# Side-chain substitutions in a minibinder against pyridoxal 5'-phosphate synthase

## The starting design

The starting design was a 93-residue helical minibinder that had no reliable placement on its target, pyridoxal 5'-phosphate synthase from Ascomycota. All structures and outcomes described here were computed, and none was tested by experiment.

Target sequence: MSSKSIEKLISIKDHSSYNIGSLSLENLEKDPFKTFENWYKEAINIKEANAMTLSTASLPSGRVSARMVLLKELDSRGFIIYSNLETSRKSQDLKSNTWAALTFYWKHLEKQVRVEGKVEYLSVEESQKYYDSRPLLSRLGAWASPQSVYLKDRSELEEKFEEIKRKFSDELNNDDSKIPVPPFWGGLRIVPESIEFWQGRENRLHDRFVYIKCKNGWDIHRLAP

Starting binder sequence: GSEEEDLEAFLRIFDNVDEFHEMLVRLYRRGDTSEVDRMTRSEIRGAISYLEFIVRLMEEFGGNPPPFDEDGYGDFSISQLRRIIAYLERRLQ

This is the structural model for those sequences.
């Protein structure tokens, strides 16, 4: 009986080198949010510069999951996205483990940003404020999102329509035409405890600096490549 | 498939409605058909059903908001959404 060998399905033979820029301590702000803002301004001309990987893990299993999300806001406390909060794998992971990681990669700049921190949920008031800024299509669509509606037949679609109609009627009866944010939709903020800035360089001598949160600000350390 | 199956197929590819709105902006502003070119007929029929549902909600509650302009500022009006629906219907021909 021969043992099974693991077949290699893809072999990567070529490797690109990095040659665009460098990063030194004098290029860094004391506040990593300002450093990120400077880097983001440099990146903003590419498509989806706000795209990032959000990594989560469930406990007690430790099983990890990751997906692409779009950064929607950065405030003085952290990195904010808005999504359905009840049914996604990320929402399930976050129930047992509030730690998350973000990774930005701007290939044309040969730059990465890695964030590690804890997730907090925005209040209904904060989520409503952002929700109110969205196009009507997006606001009504959040109510009709896939996670809230598994339609079996046309009668369920009409029931969903009448439910939304009742909710909006109550809002209009209060002389406020504001559509309420769905209770299963809102913001989450990744509050960073560390933020690493990575710049590719030739000969694999990449520049890496990490900001580590401390009581009165941030400590900055250069890391090995 | 049925309207329910078509809607389900569509919603599987656009489970974040902001993403769908961004696709509509690219389609309307720049004529970027790349996402529609990759959709199945069932997904296109589902998108039509979804947009018709949203138009019903707008007619009941949202009114006819100011038109989405060429610079991308504003909201889709009901008439703009109906033009998008007509485009998607032609793609089914």
């Amino acid at each position: 009986m021969s043992s099974k060998s693991i077949e290699k399905l893809i072999s990567i033979k070529d490797h690109s080198s990095y040659n665009i820029g460098s990063l030194s301590l004098e290029n860094l702000e004391k506040d990593p949010f300002k450093t990120f803002e400077n880097w983001y301004k440099e990146a903003i001309n590419i498509k989806e510069a706000n795209a990032m990987t959000l990594s989560t893990a469930s406990l007690p299993s430790g099983r990890v999951s990751a997906r692409m999300v779009l950064l929607k806001e950065l405030d003085s406390r952290g990195f904010i996205i808005y999504s359905n909060l009840e049914t996604s794998r990320k929402s399930q992971d976050l129930k047992s483990n509030t730690w998350a990681a973000l990774t930005f990669y701007w290939k044309h700049l040969e730059k990465q940003v890695r964030v590690e921190g804890k997730v907090e949920y925005l209040s209904v008031e904060e989520s409503q404020k952002y929700y109110d800024s969205r196009p009507l299509l997006s606001r009504l669509g959040a109510w009709a999102s896939p996670q809230s509606v598994y339609l079996k037949d046309r009668s369920e679609l009409e029931e969903k329509f009448e439910e939304i109609k009742r909710k909006f009627s109550d809002e209009l009866n209060n002389d406020d035409s504001k559509i309420p944010v769905p209770p299963f939709w809102g913001g989450l903020r990744i509050v960073p405890e560390s933020i690493e800035f990575w710049q590719g360089r030739e000969n694999r001598l990449h520049d890496r600096f990490v900001y580590i949160k401390c009581k009165n600000g941030w400590d900055i350390h250069r890391l090995a490549p | 498939g049925s309207e329910e199956e078509d809607l389900e197929a569509f919603l599987r590819i656009f489970d974040n409605v902001d993403e769908f709105h961004e696709m509509l902006v690219r389609l309307y502003r720049r004529g970027d058909t790349s996402e529609v070119d990759r959709m199945t007929r069932s997904e296109i029929r589902g998108a039509i059903s979804y947009l018709e549902f949203i138009v019903r909600l707008m007619e009941e509650f949202g009114g006819n908001p100011p038109p989405f302009d060429e610079d991308g500022y504003g909201d889709f009006s009901i008439s703009q959404l109906r033009r998008i629906i007509a485009y998607l219907e032609r793609r089914l021909q």

Each mutant was built on the baseline, the best design up to that point, and compared with it. Substitutions always refer to the binder.

## Binder helices 1 and 4

F14T+S49L was expected to be a far stronger binder than the start. The binder took up a defined pose, with T14 in helix 1 against target A144 and S145, and L49 in helix 4 against target R154. The smaller threonine may have relieved crowding, and leucine may have suited the aliphatic stem of the arginine, but neither substitution was tested alone. Both were carried forward as the baseline.

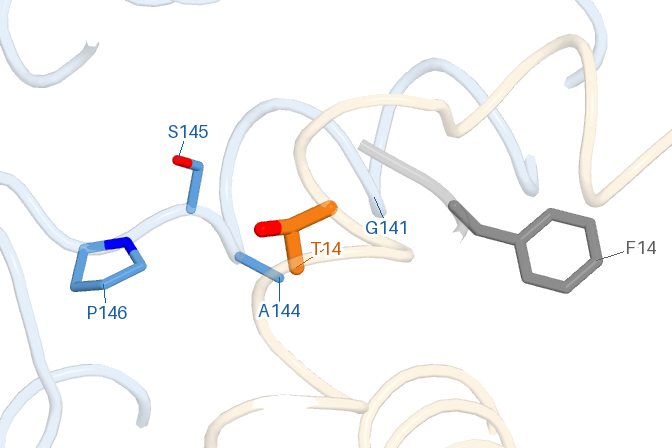
F14T, with the old binder laid onto the new pose, showing the old side chain in gray, the new one in orange and target G141, A144, S145 and P146 in blue. These views use one predicted model apiece and draw its polar contacts as dashes; the discussion ignores those that don't recur across predictions.

L57Y+M58L, both in helix 4, was far inferior by the score and was dropped. In the baseline, L57 lay against target L140, F161 and I164, and M58 against target L136; the mutant could not be placed with confidence. Tyrosine may have been too large or polar for this hydrophobic patch, although replacing the flexible methionine could also have contributed.

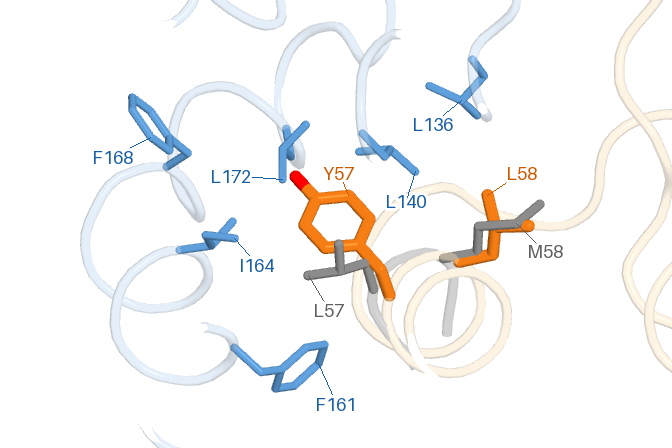
L57Y+M58L with target L136, L140, F161, I164, F168 and L172.

## The target surface from S138 to P146

With V17H+D18Q, in helix 2, predicted affinity was essentially unchanged, and the baseline stayed. H17 kept the valine's contacts with target S138 and G141 and added A142. D18 had formed salt bridges to target K72 and R134 and hydrogen bonds to Y130 and S138, whereas Q18 only hydrogen-bonded to K72. Gains elsewhere, including a hydrogen bond from binder H21 to target S138, may have offset the loss.

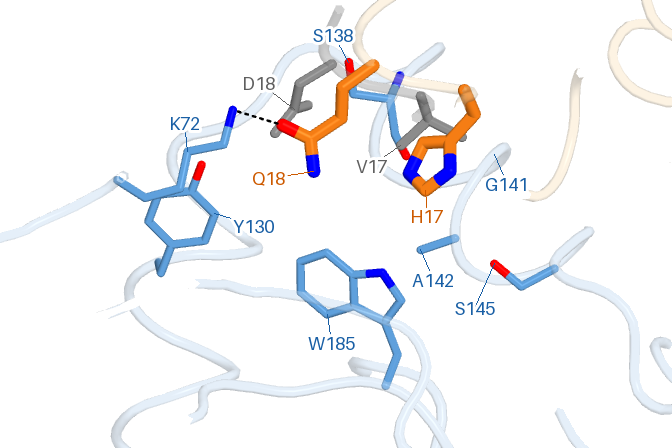
V17H+D18Q with target K72, Y130, S138, G141 and A142.

T14A left the modelled interface about as good as before and was not adopted. Alanine touched target P146 in place of A144 and S145, while binder D75 gained a salt bridge to target R139 and several packing contacts shifted. The threonine hydroxyl therefore appeared dispensable.

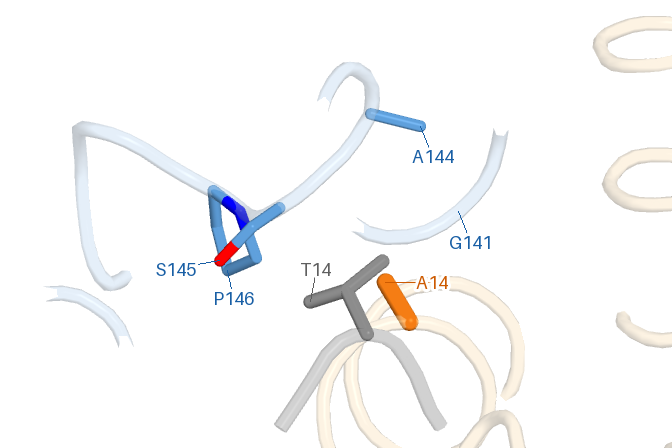
T14A with target G141, A144, S145 and P146.

T14L was level with the baseline by the score, so threonine was kept. Leucine rested on target A144 and P146, and binder E4 picked up a hydrogen bond to target Y150. Position 14 thus seemed to accept small or medium side chains, whether polar or aliphatic.

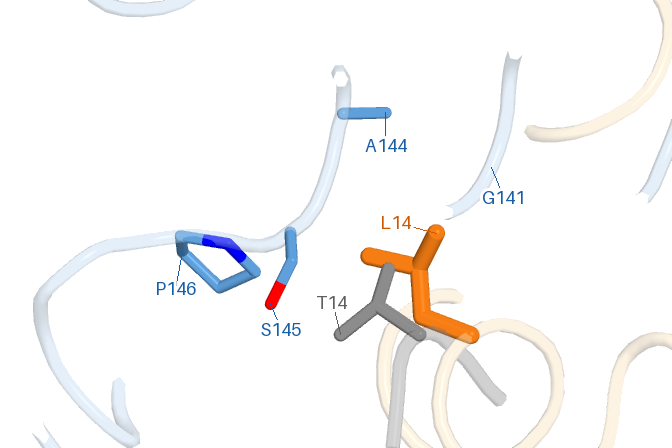
T14L with target G141, A144, S145 and P146.

V17F+R56F was expected to hurt greatly and was discarded. No dependable pose remained. In the baseline, V17 sat against target S138 and G141, while R56 in helix 4 paired with target E158 and lay on F161. A phenyl ring may have been too bulky so close to the target helix, and at position 56 it could not form a salt bridge; either could explain the result.

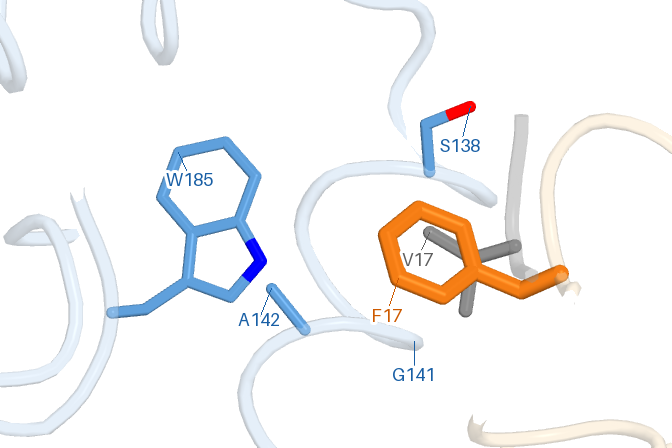
V17F with target S138, G141, A142 and W185.

## The target surfaces around R134 and L157

For D18L+F53S, predicted affinity was lower, and the baseline was retained. L18 touched target K72, Y130, R134 and W185 but could not make the aspartate's polar bonds. In helix 4, F53 had spanned target A144, L157, F161 and I164, of which serine reached only F161. Lost charge pairing and lost hydrophobic burial were both plausible causes. Binder E35 also came near the like-charged target E48.

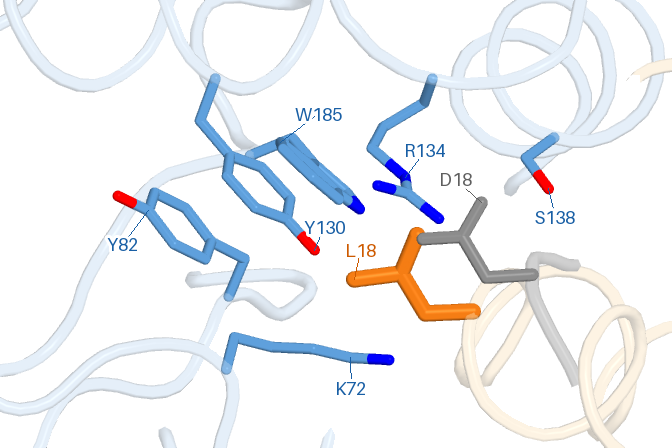
D18L with target K72, Y130, R134, S138 and W185.

L11Q, in helix 1, was expected neither to help nor to hurt and was not kept. Leucine had covered target P146, Y150 and L151, while glutamine touched only P146. The additional packing apparently contributed little.

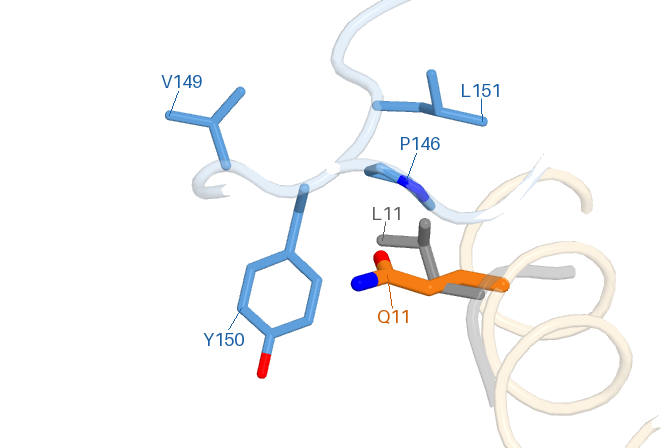
L11Q with target P146, V149, Y150 and L151.

With V17E+F53L, the modelled interface deteriorated, and the mutant was set aside. E17 gained a salt bridge to target R134 and stayed on G141 but left S138. L53 held target L157 and F161 while losing A144 and I164. As with F53S, a smaller side chain covered less of this hydrophobic surface, which may explain the decline, though the cost of burying a charge at position 17 could not be excluded.

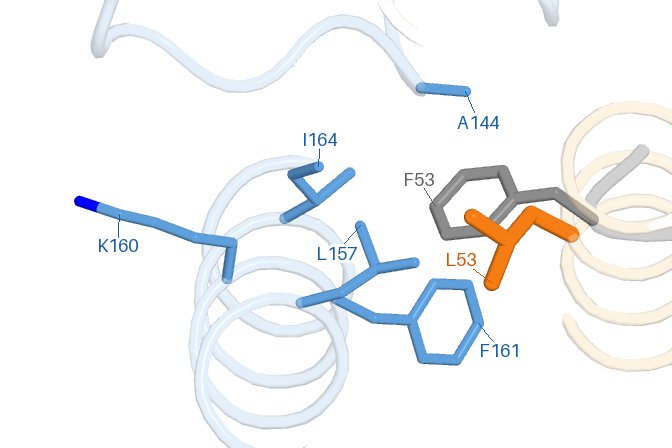
F53L with target A144, L157, K160, F161 and I164.

V17Q made no appreciable difference to predicted affinity, and valine remained. Glutamine lay against target G141 and hydrogen-bonded to the backbone of G141 and A142. These bonds may only have repaid the cost of taking the amide out of water.

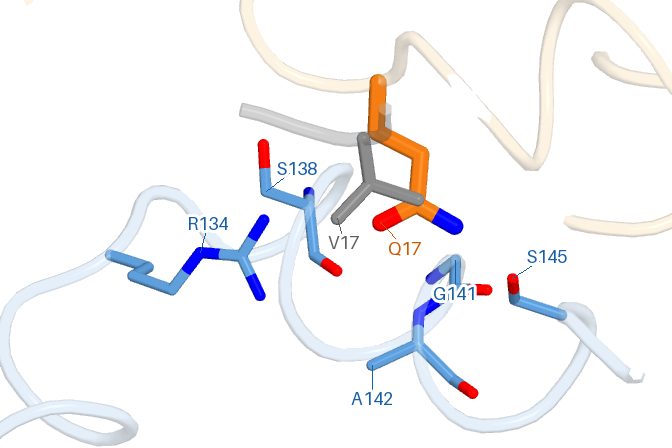
V17Q with target R134, S138, G141, A142 and S145.

F10L+D18E was expected to be a weaker binder and was not carried forward. In helix 1, L10 kept the phenylalanine's contact with target L157 but lost L151. E18 still paired with target R134, yet no longer bonded to K72, Y130 or S138. The longer acid may have fitted this polar site less well. Because the mutant containing D18Q had lost similar bonds without penalty, reduced packing at position 10 was also a credible cause.

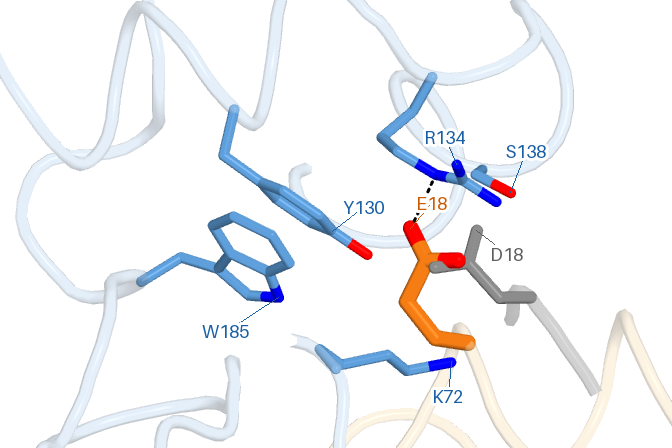
D18E with target K72, Y130, R134, S138 and W185.

F10Y was comparable to the baseline by the score and was not adopted. The ring stayed on target L151 and L157, and tyrosine added a hydrogen bond to the backbone of target A144. Either aromatic residue seemed adequate here.

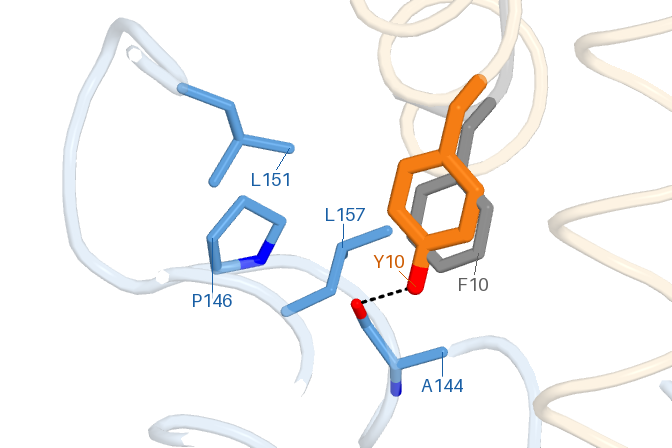
F10Y with target A144, P146, L151 and L157.

## The binder loops and helices

R56K+D75G lowered predicted affinity, so the baseline stood. Lysine preserved both the salt bridge to target E158 and the packing against F161. Loop residue D75 had rested on target P135 and L136 and hydrogen-bonded to the L136 backbone, whereas glycine made no persistent contact. This suggested a lost loop anchor, perhaps with added flexibility, although D75G was not tested alone.

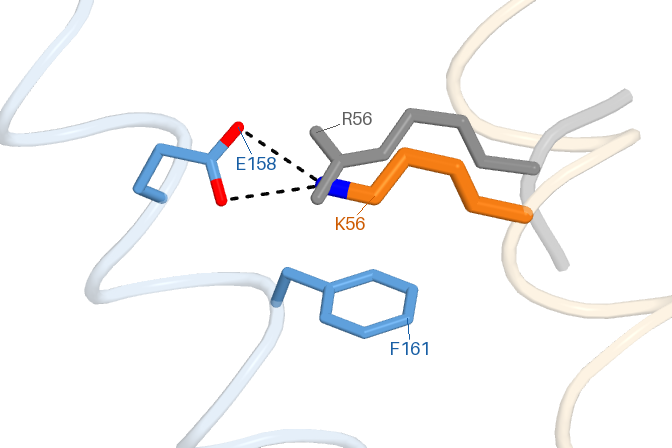
R56K with target E158 and F161.

With T14F+E35F, the modelled interface deteriorated sharply, and neither substitution was kept. The binder lost its defined pose. T14 had fitted against target A144 and S145, while E35 in helix 3 had no lasting contact with the target. The start also carried F14 and lacked a pose, so crowding by this ring was the simpler explanation, but an effect of E35F remained possible.

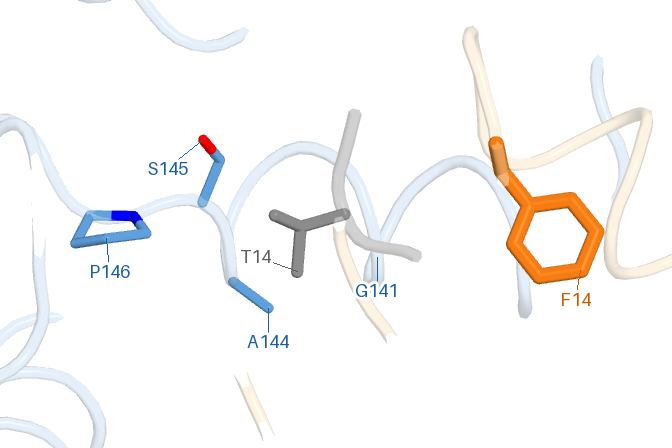
T14F, with the mutant laid onto the earlier design's pose, beside target G141, A144, S145 and P146.

G63L was superior by the score and became the baseline. The loop glycine had made no consistent contact with the target, whereas leucine reached target L136, probably extending the hydrophobic interface. Binder I54 also gained contact with target L137, and binder V17 a backbone hydrogen bond to target S138. Meanwhile, binder L57 and L81 lost contact with target L140 and L137, respectively.

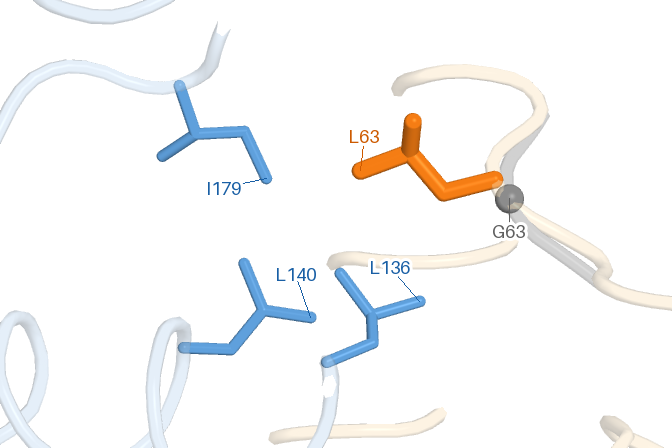
G63L with target L136, L140 and I179.

## The whole interface

The best design overall was F14T+S49L+G63L. It had a confidently modelled interface and was expected to be a far stronger binder than the start.

Final binder sequence: GSEEEDLEAFLRITDNVDEFHEMLVRLYRRGDTSEVDRMTRSEIRGAILYLEFIVRLMEEFGLNPPPFDEDGYGDFSISQLRRIIAYLERRLQ

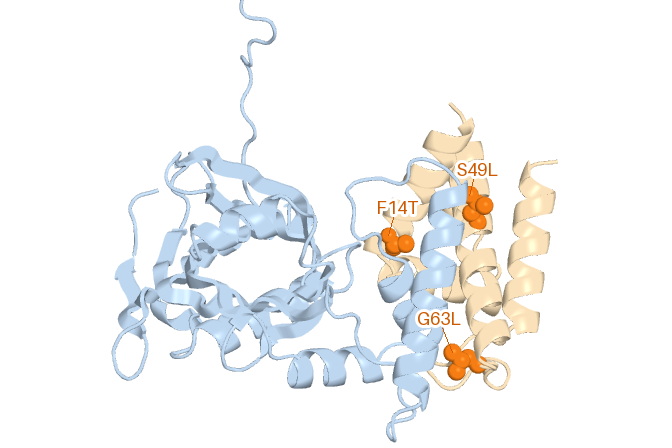
The whole final complex, with the target in pale blue, the binder in pale orange and the side chains that differ from the start as orange spheres.

The predictions favored a broad hydrophobic face on binder helix 4, where F53, I54, L57 and F61 covered target L137, L140, L157, F161, I164 and F168. Beside it, they favored an aromatic residue at binder position 10 against target L151 and L157, and leucine at position 63 against target L136, the only gain traced to a single substitution. Threonine, alanine and leucine served about equally at position 14, while the contribution of L49 against target R154 was never isolated.

Polar contacts bordered this face. Binder D18 and E19 met the basic patch around target K72, binder R56 and E60 paired with target E158 and K165, and binder D75 held the backbone of target L136. Positions 11 and 17 tolerated glutamine, as did position 18 alongside H17, but added hydrogen bonds alone brought no predicted gain.

The predictions disfavored mutants with phenylalanine at position 14 or at 17 and 56, the L57Y+M58L pair, smaller side chains at 10 or 53, glutamate at 17, leucine or glutamate at 18, or glycine at 75. All of these cautions came from paired substitutions, so the part played by each residue remained an inference.